# Tuning a helical minibinder against a CGNR zinc finger protein

The starting design is a 65-residue, three-helix minibinder set against a zinc finger CGNR domain-containing protein from Actinomycetes. All structures and outcomes here are computed, not measured.

Target: MNTTDFRFYTGALSTDFVATVGRRLAGGDERLTSAARLTEWLARAELVGPQKRVSDGDLQQARELREVIYRLVLARITQRPVTAADIRVINDWARRRTPAPQLSADEPFTLQTRDGDDVGTALGVVARDAIELVTSTRATSLRACEATDCGMPYLDLSQGHTRRWCSMKECGNRAKVAAHRARRKKDTAC

Starting design: MDEYEELFRAALEAFREYRRRNRDRPSGTSDAAIIRILFHLIAQEQGLSAAEYREAVEEILERLR

Predicted complex (target, then binder):
Amino acid sequence: MNTTDFRFYTGALSTDFVATVGRRLAGGDERLTSAARLTEWLARAELVGPQKRVSDGDLQQARELREVIYRLVLARITQRPVTAADIRVINDWARRRTPAPQLSADEPFTLQTRDGDDVGTALGVVARDAIELVTSTRATSLRACEATDCGMPYLDLSQGHTRRWCSMKECGNRAKVAAHRARRKKDTAC
Amino acid sequence: MDEYEELFRAALEAFREYRRRNRDRPSGTSDAAIIRILFHLIAQEQGLSAAEYREAVEEILERLR
Repeated sequence: MNTTDFRFYTGALSTDFVATVGRRLAGGDERLTSAARLTEWLARAELVGPQKRVSDGDLQQARELREVIYRLVLARITQRPVTAADIRVINDWARRRTPAPQLSADEPFTLQTRDGDDVGTALGVVARDAIELVTSTRATSLRACEATDCGMPYLDLSQGHTRRWCSMKECGNRAKVAAHRARRKKDTAC
Repeated sequence: MDEYEELFRAALEAFREYRRRNRDRPSGTSDAAIIRILFHLIAQEQGLSAAEYREAVEEILERLR
């Protein structure tokens, strides 16, 4: 897997946005490396049209909101208080007017393209998802990834609540590879 | 690692509070993962980079086993 690829497997829009930084416990792999990359993420999340122009100021604001959401979701998992400053930031984003979802007339069971939506509106949708996530029964499924370099918040929607990694394919496999290498090391250490 | 001593105390206090609140509930996230996250959150509040404290966290977790 490419470390710069976006991850859309955490179970919620807001935690997918948090996942634009990987391996947060090991220094972080930034995936929103440019304004164009922010457009790409927002378009893949179906929040803006793929040609939407994004400024460097928009990118800076998006990264700031992402980190507020990260702290909010982790505070929910660890049952820590959230700062008044972080509450103000996320509430300010969530107040933005957002369009109602519309079905596409051309492709049933799809949403109309949000080509006209600006980046601020899109980030407002993400902020609203984060608030709903931590205030609703969805929060009972919030977990943090068990990989020592990751700690990514995700929703465990598995039967029996058995999921331990934000991605078996990435973090689970890294843990299995590390265990295999440690076993070989022990076998040859004499 | 005197520079991380205050951080360790704060993270452990937060972890003990977390455990008190969850004493009778099964956790979906292991204690080790909770400790890593608490360390990370508190260290970020103090402006430390993840690279600086990750090894210290793992040393503490090893001693708590």

The binder's second helix lies at the center of the interface, where I37, L38, H40 and L41 cover target L25, Y70, L74, T78 and R80. Helix 1 meets target T78 and Q79, and the following loop hydrogen-bonds to target A144 and E146. Helix 3 rests against the target loops carrying A26 and T148.

## Step 1: Y18F and T29N

With Y18F in helix 1 and T29N in the loop, predicted affinity increases. Phenylalanine, which lacks tyrosine's hydroxyl, stays on target T78 and also touches Q79. Asparagine keeps the hydrogen bond to the target's A144 backbone, adds one to E146, and packs against R143 and A144. Its amide may suit this polar edge, but either swap could be responsible. Both enter the running best.

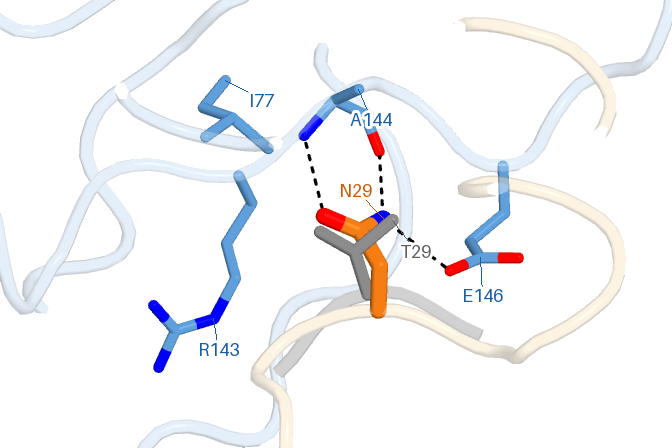
T29N, with the old side chain in gray, the new one in orange, and target I77, R143, A144 and E146 in blue. In every panel, a dashed line is a polar contact in that particular model; some don't hold up in repeat predictions, and the text doesn't count them.

## Step 2: F18G and H40Q

Swapping in F18G and H40Q gives a poorer predicted binder. Glycine gives up nearly all of the ring's packing against target T78 and Q79, and it tends to destabilize helices. In helix 2, glutamine still touches target L25 and hydrogen-bonds to Y70, but no longer packs against that tyrosine. Either loss could matter, and neither swap is kept.

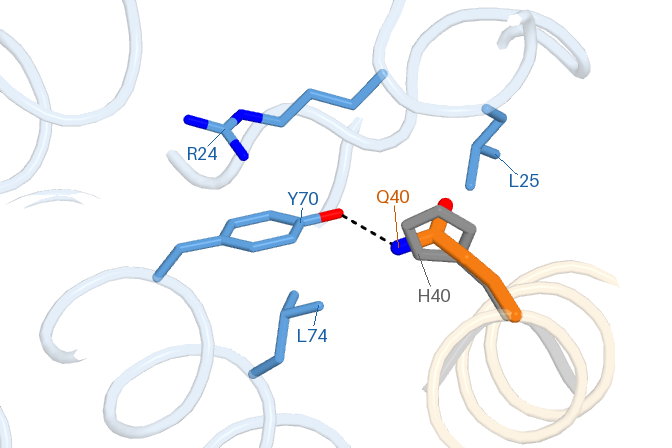
H40Q beside target L25, Y70 and L74.

## Step 3: F18V and L38F

With F18V and L38F, the design is less likely to bind, by the model. Valine seems too short to hold target T78 and Q79 as F18 does. In helix 2, F38 meets the same target residues as the leucine, T78 and R80. The running best stays as it is.

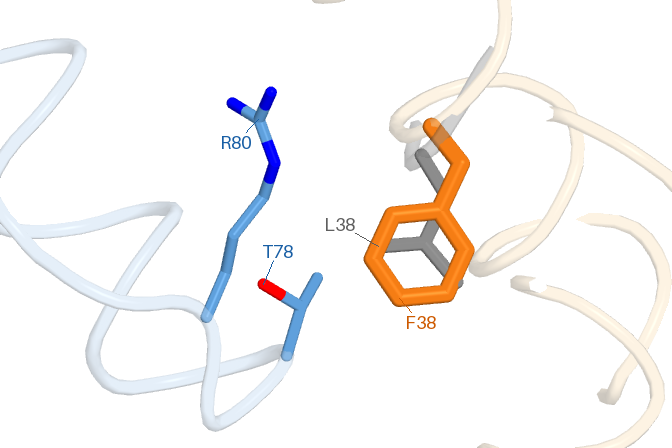
L38F next to target T78 and R80.

## Step 4: L38F

With L38F alone, predicted affinity also decreases, so this swap is unfavorable even with F18 present. The ring still lies against target T78 and R80, but neighboring binder I37 loses touch with target L25. The extra bulk may shift helix 2 without finding a new partner. Leucine stays.

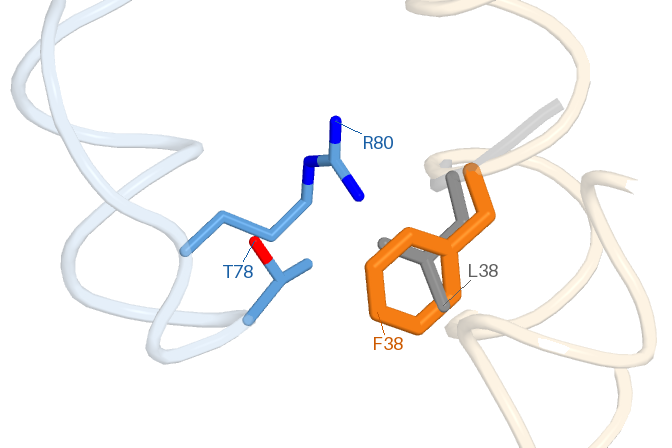
The single swap L38F, with target T78 and R80.

## Step 5: G28P and I37L

G28P in the loop and I37L in helix 2 leave predicted affinity about the same. Proline retains the backbone hydrogen bond to target R143 and adds packing there. Leucine trades target L25 for I77 and G151. Meanwhile, binder N29 and the S30 backbone lose hydrogen bonds to target E146, perhaps cancelling the gains. Neither swap carries forward.

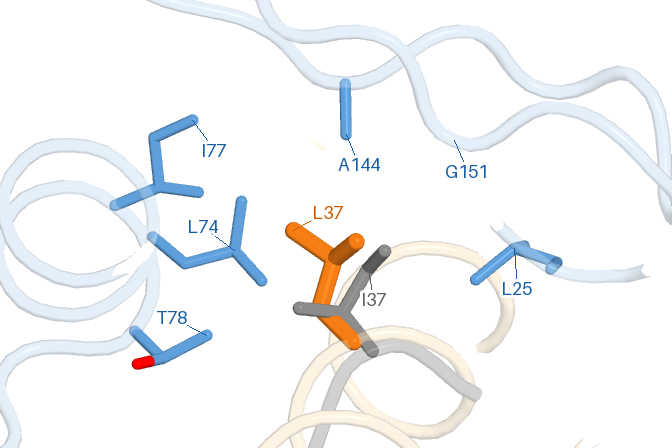
I37L among target L25, L74, I77, T78, A144 and G151.

## Step 6: N29G, A50Q and R54M

Combining N29G with the helix 3 swaps A50Q and R54M makes a poorer predicted binder. Glycine drops asparagine's hydrogen bonds, and binder S30 also lets go of target E146. Glutamine exchanges alanine's packing on target L25 and A26 for a hydrogen bond to the R24 backbone. Methionine loses arginine's bond to target T148 and its packing on A26 and D149. Reduced contact with the target's loops probably costs the design, and all three swaps are dropped.

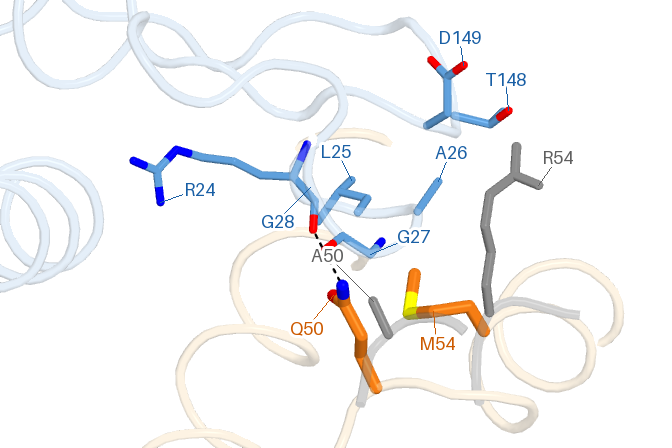
A50Q and R54M near target R24, L25, A26, T148 and D149.

## Step 7: I42M and E45K

With I42M and E45K in helix 2, the design is about as likely to bind, by the model. Isoleucine only grazes target R80, and methionine finds no lasting partner. Lysine removes the salt bridge to target R80, while binder A14 gains contact with that arginine. The bridge therefore looks dispensable in this setting. The running best is unchanged.

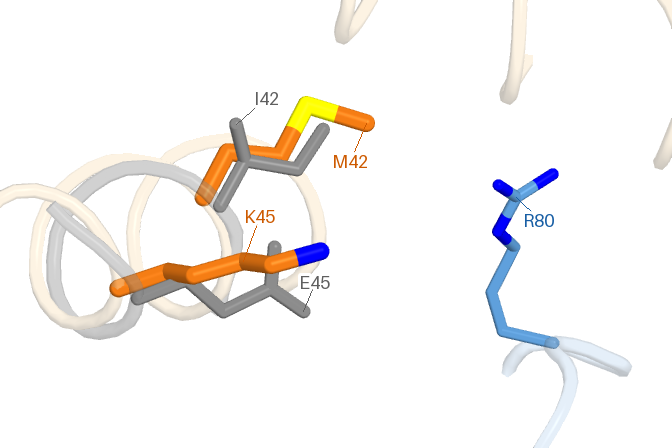
I42M and E45K with target R80.

## Step 8: H40Y

Predicted affinity holds roughly steady with H40Y. Tyrosine packs against target L25 and Y70 as histidine does, but loses the hydrogen bond to Y70. Binder A50 also leaves target L25 and A26. The larger ring may make up for these losses, but it brings no net gain, so histidine stays.

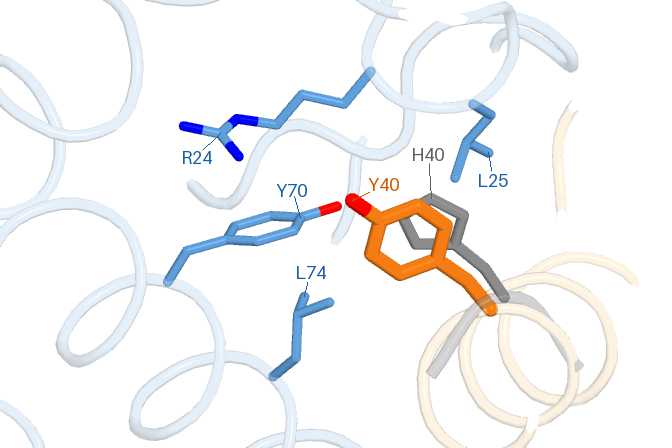
H40Y alongside target L25, Y70 and L74.

## Step 9: A33M

A33M, in helix 2, gives a better predicted binder. Alanine scarcely reaches target E146, whereas methionine packs against both E146 and L25. Its long, flexible, nonpolar side chain probably fills open space between these target loops. Nearby packing adjusts too, with binder I34 meeting target T78. This lone swap earns the credit and joins the running best.

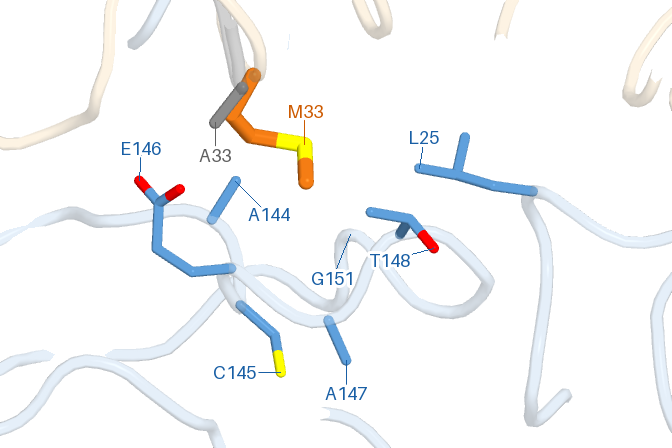
A33M amid target L25, E146, T148 and G151.

## Step 10: I37Q and A51F

With I37Q and A51F, predicted affinity decreases. Glutamine hydrogen-bonds to target Y70 and the G151 backbone but gives up packing on T78, and binder H40 loses its own bond to target Y70. In helix 3, phenylalanine settles onto target A26 and G27, which alanine only brushes. Burying a polar amide may cost more than its bonds repay, though the swaps are not tested separately. Both are discarded.

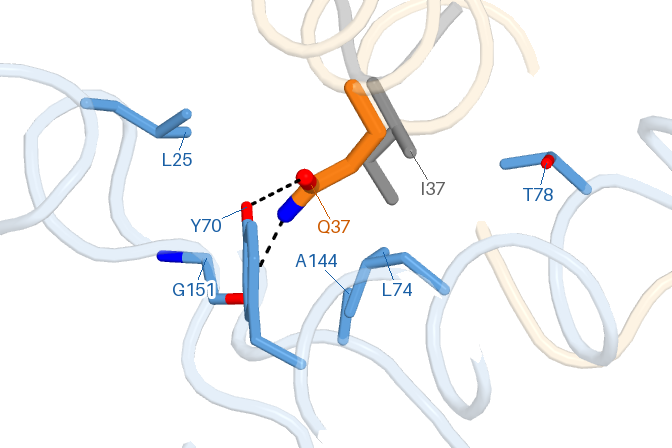
I37Q with target Y70, L74, T78, A144 and G151.

## Step 11: H40Y with M33 in place

Repeated on the running best that now carries M33, H40Y again yields a comparable predicted binder. This time tyrosine lies against target Y70 and L74, losing histidine's contact with L25 and its hydrogen bond to Y70. Ring packing may matter more here than that bond. H40 is retained.

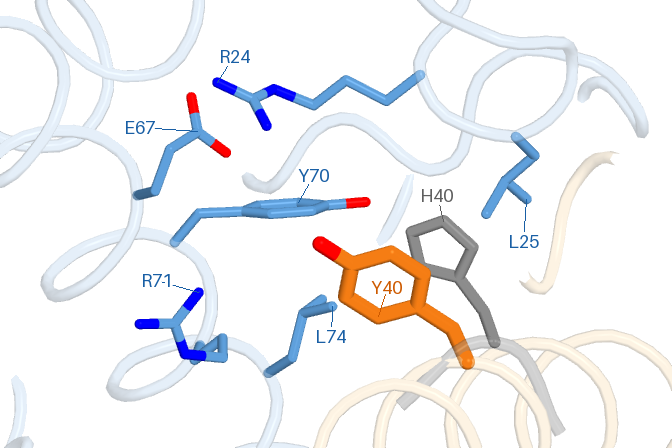
H40Y near target L25, Y70, R71 and L74.

## Step 12: A14L, N29V and R54Y

With A14L, N29V and R54Y, the design is more likely to bind, by the model. In helix 1, leucine packs against target R80, which alanine hardly reaches, while the salt bridge from binder E45 disappears. Valine rests on target R143 and gives up asparagine's hydrogen bonds. Tyrosine preserves arginine's contacts with target A26 and D149 and its hydrogen bond to T148, and adds packing on that threonine.

Nonpolar contact, including with the carbon stems of target arginines, may outweigh the lost polar bonds. The gain belongs to the three swaps as a group, and all join the running best.

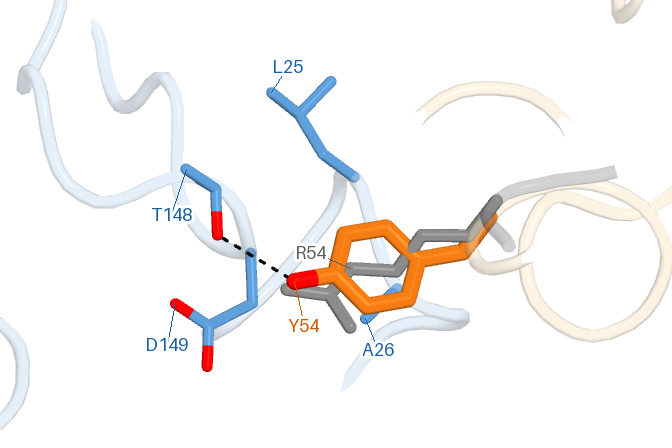
R54Y beside target L25, A26, T148 and D149.

## Step 13: I34F, I37L and H40Y

Together, I34F, I37L and H40Y make a far poorer predicted binder. All three helix 2 positions keep their packing partners among target L25, Y70, L74 and T78. The hydrogen bond to target Y70 goes, and binder R36 and A50 leave target L25, but these changes hardly explain so large a drop. I37L and H40Y each appear in neutral steps, which points tentatively to F34 or to combined crowding. None is kept.

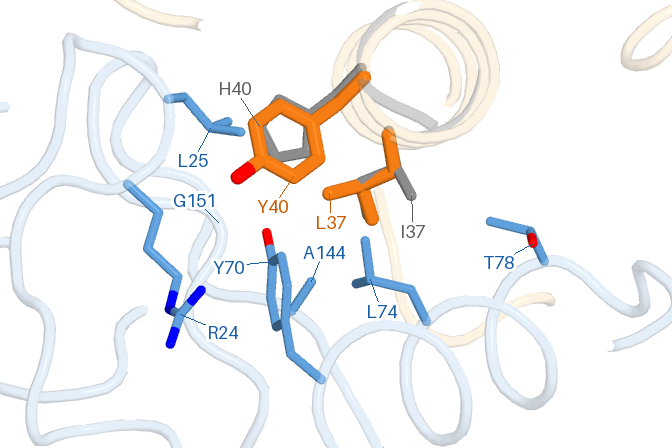
I37L and H40Y with target L25, Y70, L74 and T78.

## Step 14: D2T and Q44H

D2T and Q44H leave predicted affinity essentially unchanged. Position 2, in helix 1, stays out of the interface with either side chain. In helix 2, glutamine only skims target Y70, while histidine packs against target R71 and hydrogen-bonds to it. This new contact brings no evident benefit, and the running best stands.

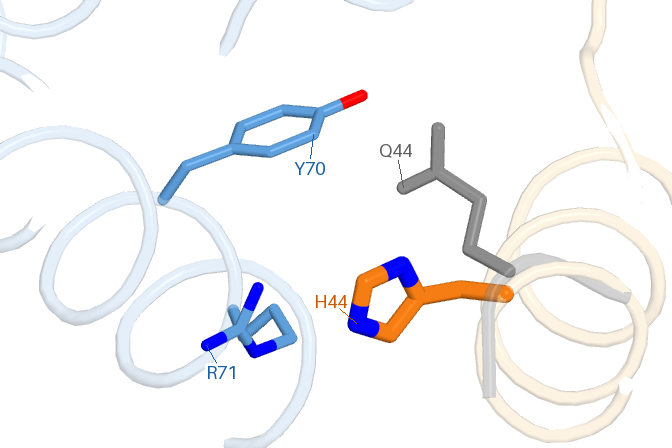
Q44H next to target Y70 and R71.

## Step 15: M33R

With M33R, predicted affinity decreases sharply. Arginine packs against target A144 and E146 and hydrogen-bonds to the backbone of C145 and E146, but abandons methionine's contacts with L25 and G151. Binder A50 also leaves target L25 and A26. The likely cost is placing a charge where nonpolar packing fits, so methionine stays.

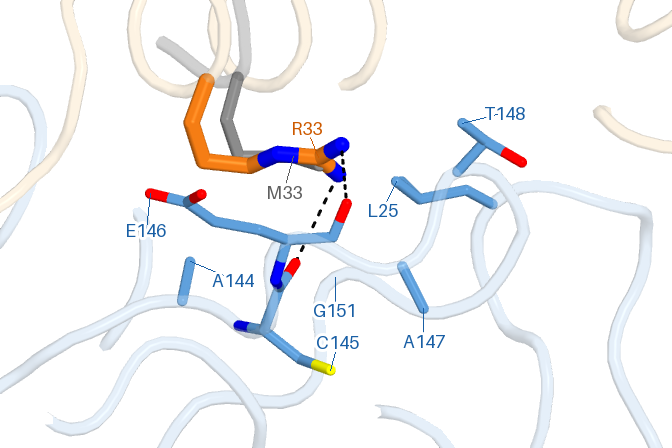
M33R among target L25, A144, C145, E146 and G151.

## The resulting design

The overall best comes from step 12 and is a far better predicted binder than the start, with a confidently modelled interface. Relative to the start, it carries A14L, Y18F, T29V, A33M and R54Y.

Final design: MDEYEELFRAALELFREFRRRNRDRPSGVSDAMIIRILFHLIAQEQGLSAAEYYEAVEEILERLR

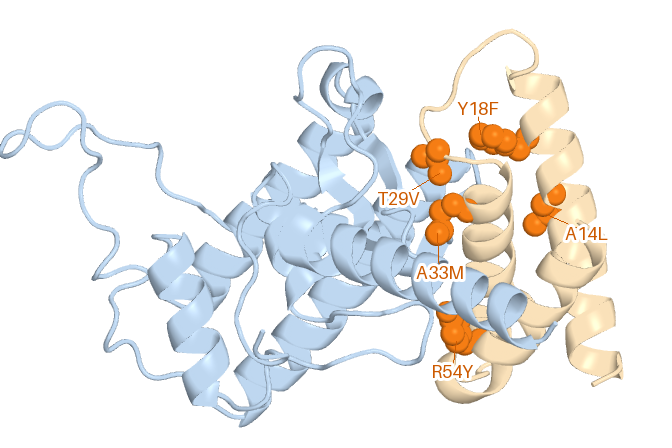
The final complex, with the target in pale blue, the binder in pale orange, and side chains that differ from the start as orange spheres.

## What this target wants from a binder

The predictions favor a largely nonpolar center on helix 2. The clearest case is methionine at 33, reaching target L25, E146 and G151. Beside it, they favor aliphatic side chains at 37 and 38 over target L74 and T78, and a ring at 40 against target Y70, with histidine and tyrosine comparable when swapped alone.

Around that center, the favored design places L14 on target R80, F18 on target T78 and Q79, V29 on target R143, and Y54 on target T148, although these choices rest on grouped swaps. It also retains hydrogen bonds from binder S30 to target E146 and from binder R21 and N22 to target Q79, none tested directly.

The predictions disfavor arginine at 33 and phenylalanine at 38. Less certainly, they disfavor small residues at 18, a polar residue at 37, added bulk at 34, and losing contact with target E146 and T148. An extra hydrogen bond does not reliably raise predicted affinity, especially when it replaces nonpolar packing.